# Mutating a minibinder against a Barnesiellaceae sigma-70 factor

The binder covered a mostly helical surface of an RNA polymerase sigma-70 factor from Barnesiellaceae, where hydrophobic side chains lay among polar and charged ones.

Target sequence: MTLIFHQKDTDIATIFKTSKTGFIQFAYSYLGNMEEAEDAVMDAFIQYWENKDKLDIQINNIKGYIFTILRNKCIDLLELRKYRLQKNEEMYRQMLGEIEINISSLRSCDPSELFSREINQIVNETIDTLPDRTREIFYKRYLEQKSYKSIAENFGISVKGVEFHISKCLNILRKKLKDYL

Starting binder sequence: GMEELERFFPGFFEPDPDLTPLERAARELFLEAAREYLAGPESEEERARALQRVIRREIAYAVVVALRRR

Computed backbone of the complex, before any changes:
């Protein structure tokens, strides 16, 4: 329990380094202002950091949680713009319509769509670094959907040997993907 | 179109209804690549890159599902 809290503190710096650009690009696509986008991203990370001790320690997707904070900050900024424009409603009706569409789009956003592309990159980069035999066994299992027994027969090794190759790869991937799952 | 997708990837397009949102998003990326490949890119280079995207997205989806079960 305590070690998990300590390791999560270290993980936030890694999450920031790997996620910052993607989060800024996401925020910018709605806010249209780079300074506001950068500030919203920093504020989301700070908000998580300040409240992490009150959070459920079984949160397995810290990056997804921070994305939710970021999304909500973007909504709040757009709601403020909407309020300011409503004082001049006849002149700014086109702008209010666009803001409302963007707020609706943000409310339907799911962090899974953002992270699936990142997970794709991590999985494939990891598989590309595997020894040729391990990669071939992994592909037969997951692309061709072969049983461990069929793979063992094809490669002339034991079923435990196939299991070793698969488990080794999955353990590496589990570590690399821990903050997404 | 969809009939060809089912022929090349039988059962893959009608997965377990209990997929998590992340699994569904990874599945949709895979299906997008599959549709692009089956549309018949013009050059051999474009066809090869399209097939590589299918393979890479399929394996990522399979991994996400596999890690949930363990």
């Amino acid at each position: 329990m305590t070690l998990i809290f300590h390791q999560k503190d270290t993980d936030i710096a890694t999450i920031f380094k790997t996620s910052k650009t993607g989060f800024i690009q996401f925020a910018y696509s709605y806010l249209g202002n780079m300074e506001e986008a950068e500030d919203a991203v920093m504020d989301a990370f700070i908000q998580y950091w300040e409240n992490k001790d009150k959070l459920d320690i079984q949160i397995n997707n810290i990056k997804g949680y921070i994305f939710t904070i970021l999304r909500n900050k973007c909504i709040d900024l757009l709601e403020l713009r909407k309020y300011r424009l409503q004082k001049n409603e006849e002149m700014y009706r086109q702008m209010l319509g666009e803001i409302e569409i963007n707020i609706s789009s943000l409310r339907s956003c799911d962090p899974s769509e953002l992270f699936s592309r990142e997970i794709n990159q991590i999985v494939n980069e990891t598989i590309d670094t595997l020894p040729d035999r391990t990669r071939e066994i992994f592909y037969k299992r997951y692309l061709e959907q072969k049983s461990y027994k069929s793979i063992a027969e094809n490669f002339g090794i034991s079923v435990k040997g196939v299991e070793f190759h698969i488990s080794k790869c999955l353990n590496i991937l589990r570590k690399k993907l821990k903050d997404y799952l | 179109g969809m009939e060809e997708l089912e022929r090349f990837f039988p059962g893959f397009f009608e997965p377990d209804p209990d997929l998590t949102p992340l699994e569904r998003a990874a599945r949709e990326l895979f299906l997008e690549a599959a549709r692009e490949y089956l549309a018949g890119p013009e050059s051999e280079e474009e066809r090869a890159r399209a097939l590589q995207r299918v393979i890479r997205r399929e394996i990522a989806y399979a991994v996400v599902v596999a890690l949930r079960r363990r």

The binder had 70 residues, so all higher numbers below belong to the target. Its third helix laid Ile59, Val63 and Leu67 against target residues including Phe138, Leu143 and Leu173, while its second helix set Leu22, Ala25 and Leu29 along the target's Ser112 to Ile119. Each step mutated the parent, meaning the best design up to that point. All structures and binding effects here were computed, and only experiments could confirm them.

1. Within the binder, R57Q greatly decreased predicted affinity for the target. Arg57 had sat near the target's Arg117, so removing a positive charge might have eased repulsion. Instead, the variant could not be placed reliably on the target, a result the original contacts did not explain. The starting design remained the parent.

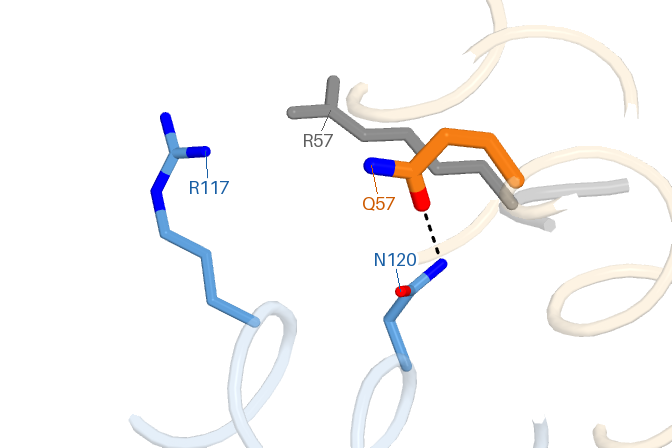
R57Q near the target's Arg117 and Asn120, with the old side chain gray, the new one orange and target residues blue. In every panel, a dashed line is a polar contact in that particular model; the text follows the consensus of the predictions, so the two can differ.

2. With I55Q+V64L built in, the binder became a tighter predicted partner. Ile55 had only grazed the target's Leu143, and Val64 its Ile119, whereas Gln55 and Leu64 packed against those same residues. Both new side chains reach farther and probably closed small gaps, though neither could be credited alone. This variant became the parent.

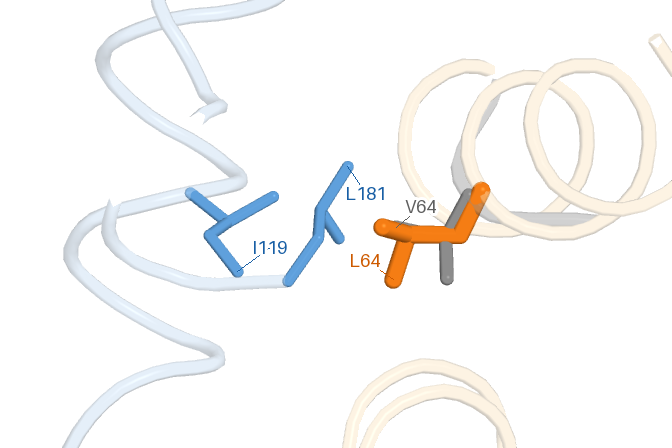
V64L with the target's Ile119 and Leu181.

3. In a word, the prediction for A25R+V63I was worse, and by a wide margin. Ala25 had rested against the target's Ser112 and Glu113, and Val63 among Val123, Phe138 and Leu173. No dependable binding arrangement emerged with the larger side chains. Either might have overfilled a close fit, and both were dropped.

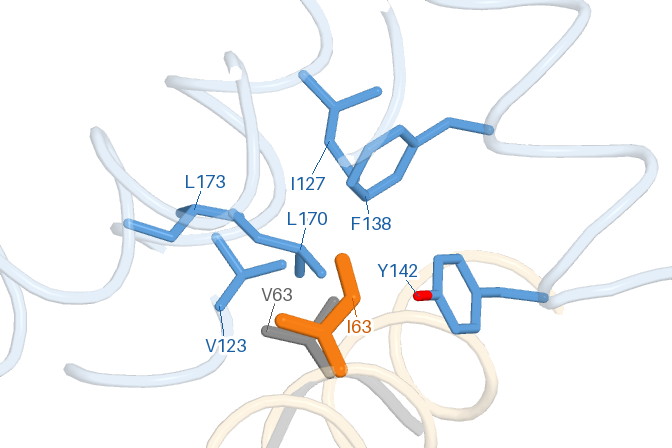
V63I among target residues including Val123, Phe138 and Leu173.

4. The short version for L22I+A60L: much worse predicted binding. Leu22 had contacted the target's Ser112, Phe115, Ser116 and Ile119, and Ala60 had lain against Asn120 and Val123. The variant yielded no credible complex. Isoleucine branches closer to the backbone than leucine, and leucine needs much more room than alanine, so either could have spoiled the fit. The parent stayed.

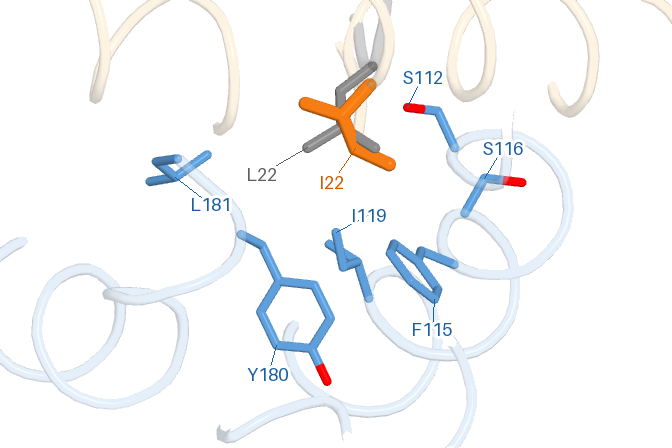
L22I with the target's Ser112, Phe115, Ser116 and Ile119.

5. The computed effect of L22S+L67R on binding was strongly negative. Leu22 had covered the target's Phe115 and Ile119, and Leu67 had met Leu170, Leu173 and Arg174. The variant's placement was uncertain. Serine probably gave up hydrophobic packing, while arginine would have brought a charge among leucines and beside another arginine. Neither was kept.

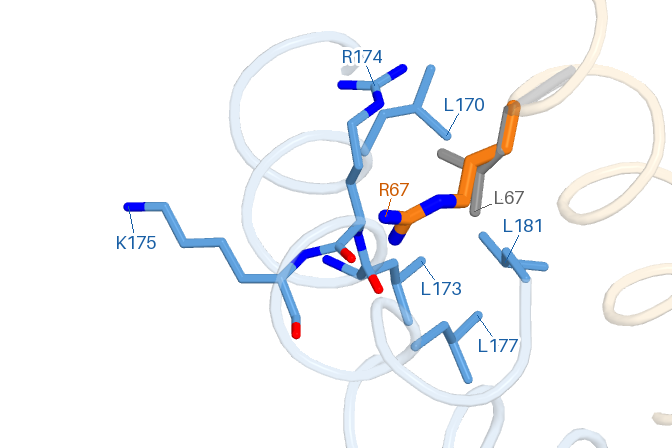
L67R, laid onto the parent's pose, near the target's Leu170, Leu173 and Arg174.

6. The Q55I+R56L change sharply lowered the binder's modelled affinity. Gln55 had packed against the target's Leu143, while Arg56 had made a salt bridge with Asp128 and both packing and a backbone hydrogen bond with Asn124. With no trustworthy structure for the variant, it was unclear which of these mattered. The parent was retained.

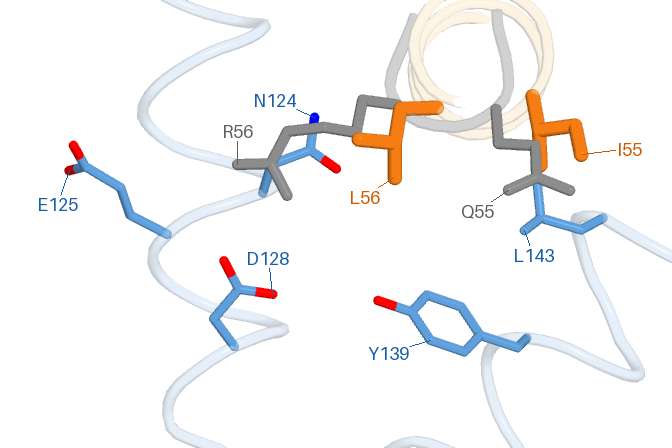
Q55I+R56L, laid onto the parent's pose, with the target's Asn124, Asp128 and Leu143.

7. Adding R57Y+R70Q was predicted to give the target a looser partner. Both binder arginines had been near like charges, Arg117 and Arg174 respectively. Tyr57 now packed against Asn120, and Gln70 touched Leu170 and hydrogen-bonded to Arg174. However, the binder's Ile59 lost Tyr139 and its Ala60 lost Val123. Those hydrophobic losses may have outweighed the gains, and the pair was set aside.

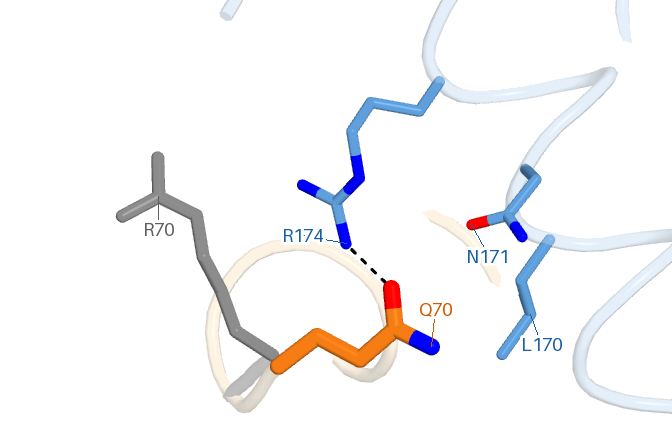
R70Q with the target's Leu170, Asn171 and Arg174.

8. One word summed up the computed result for E32R+L67F: worse. Phe67 kept the leucine's contacts and added the target's Leu177 and Leu181. Glu32 had skimmed Arg117, whereas Arg32 formed a salt bridge with Glu113 but put a like charge near Arg117. The backbone hydrogen bond from the binder's Leu22 also moved from Ser112 to Ser116. Repulsion or a shifted fit may have offset the added contacts, and the parent stood.

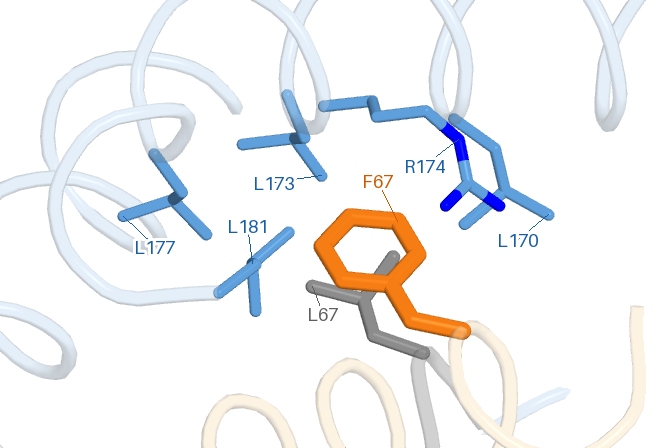
L67F among the target's Leu170, Leu173, Arg174, Leu177 and Leu181.

9. In short, R70Q alone brought essentially no change in predicted binding. Gln70 again exchanged a like-charge pairing with the target's Arg174 for a hydrogen bond, and it touched Leu170. At the binder's very end, such contacts may have been too mobile to add much. The parent stayed, and the comparison pointed to R57Y as the likelier liability in step 7.

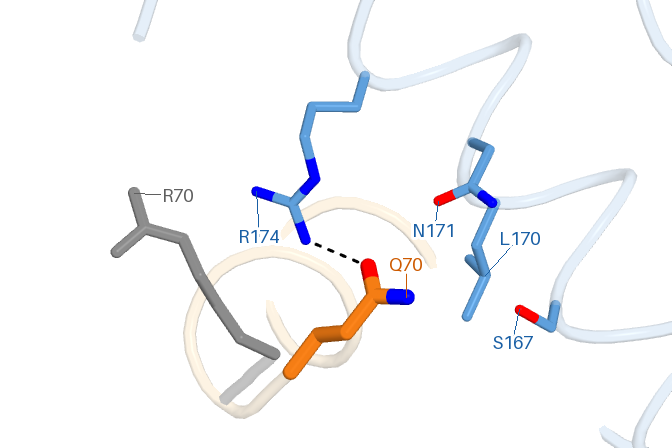
R70Q near the target's Ser167, Leu170, Asn171 and Arg174.

10. The effect of P21N+L67T on modelled binding was heavily negative. Pro21 had only brushed the target's Ser112, while Leu67 had packed against Leu170, Leu173 and Arg174. The variant found no convincing position and was discarded. A short, polar threonine plausibly suited those leucines poorly, although replacing proline could also have disturbed the second helix.

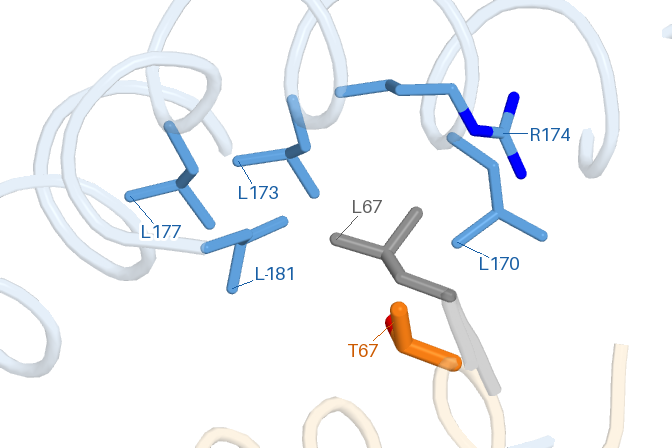
L67T, laid onto the parent's pose, with the target's Leu170, Leu173 and Arg174.

11. Within the binder, L29Y decreased expected affinity. Leu29 had packed against the target's Ser116 and Arg117, whereas Tyr29 kept Arg117 but traded Ser116 for Asn120. The longer, flat side chain apparently fitted this stretch of helix less well, so leucine remained.

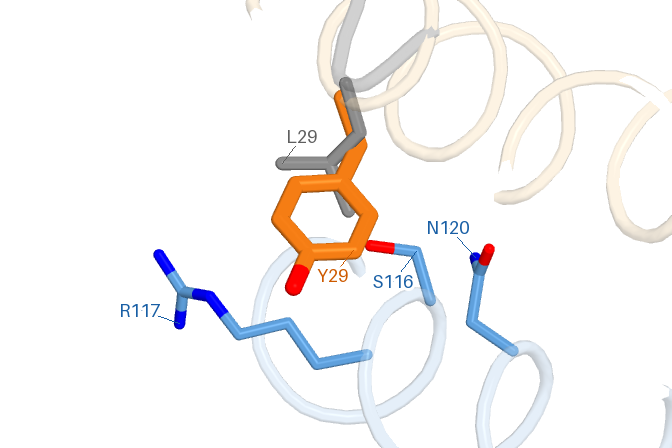
L29Y, with the parent laid onto the new pose, beside the target's Ser116, Arg117 and Asn120.

12. With L29H+Q55I introduced, the binder was modelled as a looser partner. Where Leu29 had offered only packing, His29 hydrogen-bonded to the target's Glu113 and Ser116. But Ile55 scarcely reached Leu143, which glutamine had covered, and the binder's Ala60 lost Val123. Surface hydrogen bonds compete with water and may not have repaid the lost packing. Neither mutation was carried forward.

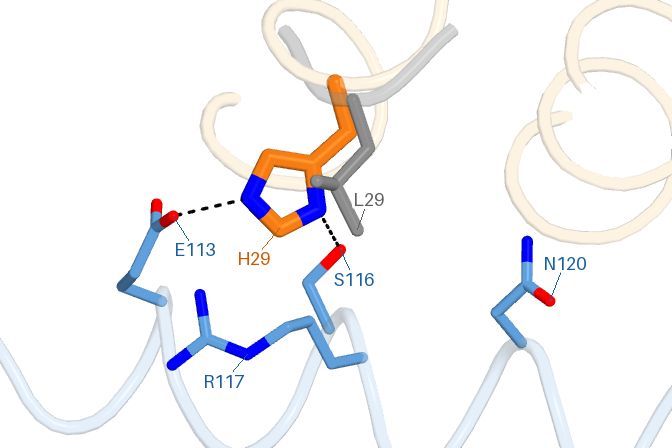
L29H with the target's Glu113, Ser116, Arg117 and Asn120.

13. Put in one word, predicted binding for P21Y+E58W was worse. Tyr21 packed against the target's Ser112 more fully than proline had. Trp58 kept glutamate's contact with Leu143 and added a hydrogen bond to the backbone of Tyr142. Although a binder loop also gained contacts, Ile59 lost Ile127 and Phe138, and Leu22 lost its backbone hydrogen bond. The bulky rings may have eased the binder off its central contacts. The parent was kept.

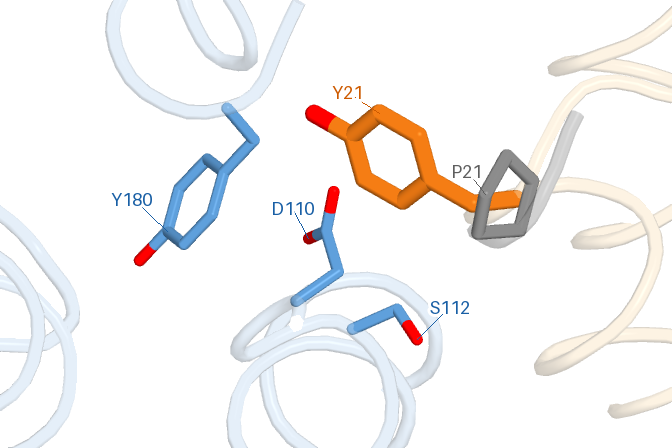
P21Y near the target's Asp110, Ser112 and Tyr180.

14. The short version for L22H+A25K: binding was expected to weaken. His22 kept the target's Phe115 and Ile119 and reached Tyr180, but gave up leucine's contacts with Ser112 and Ser116. Lys25 added Ser116 to alanine's contacts, while the binder's Leu29 lost both Ser116 and Arg117. The second helix seemed less well seated, and the pair was dropped.

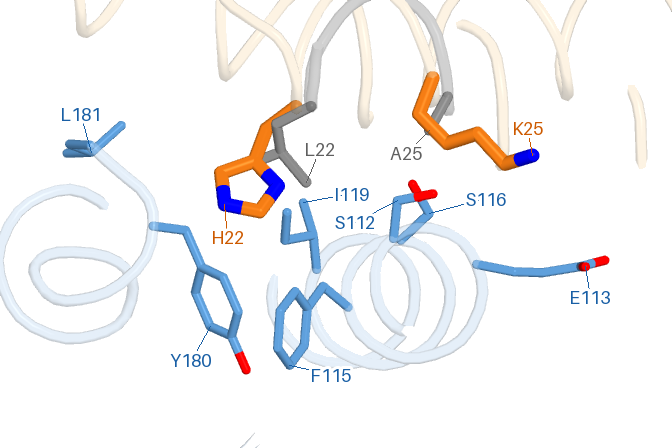
L22H+A25K with target residues including Ser112, Phe115, Ser116, Ile119 and Tyr180.

15. The predicted effect of E58A on binding was positive. Glu58 had packed against the target's Leu143, which Ala58 hardly touched. In a binder loop, however, Phe12 now reached Leu143 and Pro10 met Glu144. The smaller, helix-favoring alanine may have made room for that loop while removing a charge from beside a hydrophobic residue. This variant became the parent.

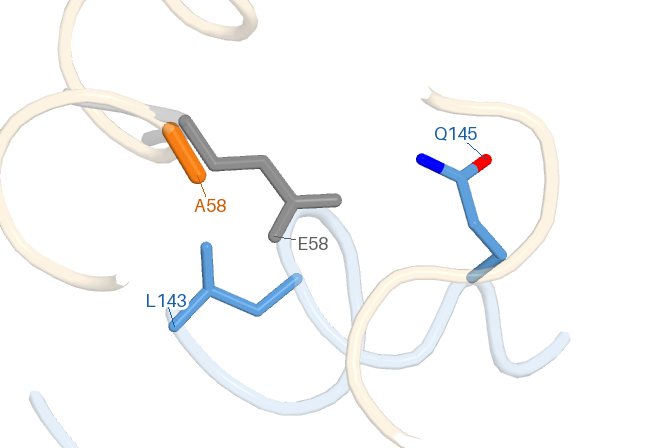
E58A beside the target's Leu143 and Gln145.

16. The A60L change greatly reduced the binder's computed affinity. Leu60 kept alanine's contacts with the target's Asn120 and Val123 and added Ile119. Meanwhile, the binder's Leu64 lost Ile119, and its Ile59 lost Ile127 and Phe138. Leucine probably acted as a wedge, which could also account for step 4 without implicating L22I. Alanine stayed.

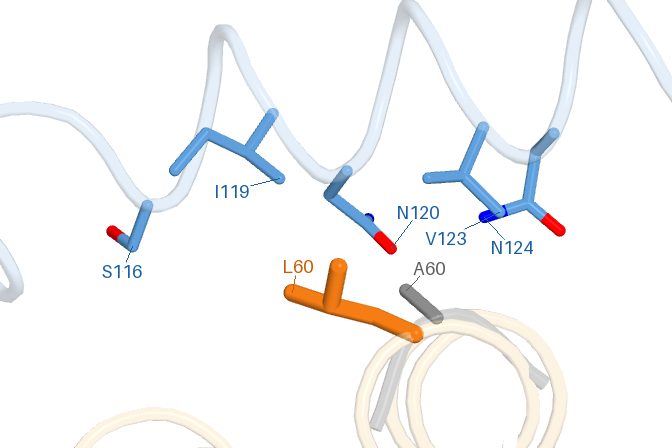
A60L with the target's Ile119, Asn120 and Val123.

17. With R56Y in place, the target was predicted to find the binder an essentially unchanged partner. Tyr56 preserved the packing and backbone hydrogen bond with the target's Asn124 but lacked the salt bridge to Asp128. That bridge therefore seemed dispensable, and its loss alone was unlikely to explain step 6. The parent kept Arg56.

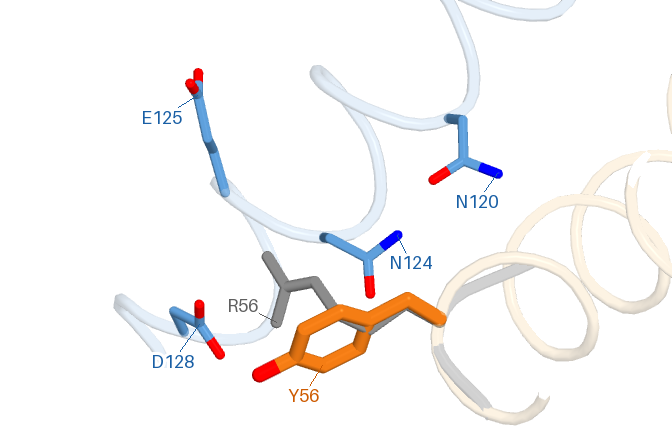
R56Y near the target's Asn120, Asn124, Glu125 and Asp128.

18. In a word, the prediction for A66L+R70Q was better. Leu66 kept alanine's contact with the target's Tyr142 and extended to Leu170, which the binder's Leu67 gave up. Gln70 replaced the like charge near Arg174 with a hydrogen bond. Because R70Q alone had been neutral in an earlier parent, Leu66 probably supplied most of the gain, though the two may have cooperated. Both were kept.

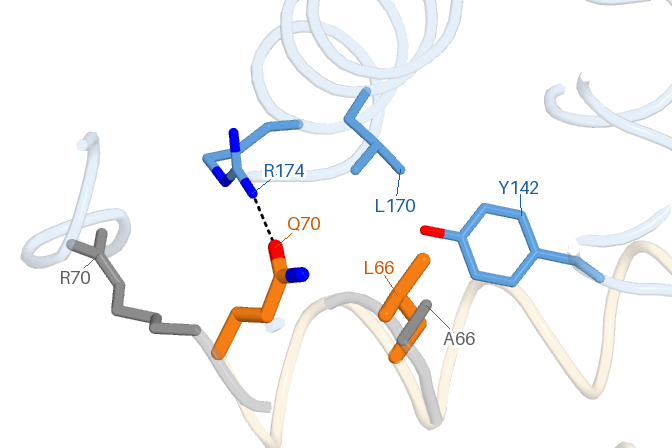
A66L+R70Q with the target's Tyr142, Leu170 and Arg174.

The best design overall carried I55Q+E58A+V64L+A66L+R70Q. It was predicted to bind far better than the starting design, with a confidently modelled interface.

Final binder sequence: GMEELERFFPGFFEPDPDLTPLERAARELFLEAAREYLAGPESEEERARALQRVQRRAIAYAVLVLLRRQ

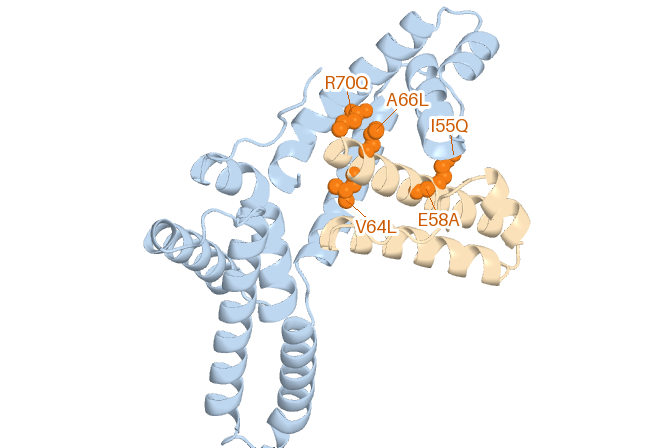
The whole final complex, with the target pale blue, the binder pale orange and side chains that differ from the start as orange spheres.

The predictions favored a closely fitted hydrophobic face on the binder's third helix. Ile59 and Val63 covered the target around Phe138, Leu64 reached Ile119, Leu66 spanned Tyr142 and Leu170, and Leu67 met Leu173 and Leu181. Position 60 appeared to need a small side chain, and alanine also suited position 58, with the binder's Gln55, Phe9 and Phe12 gathered around the target's Leu143. On the second helix, leucine remained the preferred residue at positions 22 and 29.

Charge pairing was a weaker guide. The binder's Arg57 was favored despite a nearby target arginine, while position 56 accepted arginine or tyrosine and position 70 arginine or glutamine. The predictions argued against bulk at position 60, tyrosine at 29 and glutamine at 57. They also disfavored polar residues at 22 and 67 and long, basic ones at 25, although those appeared only in paired mutations. Above all, they favored added contacts only when the central packing of Ile59 and Ala60 stayed intact.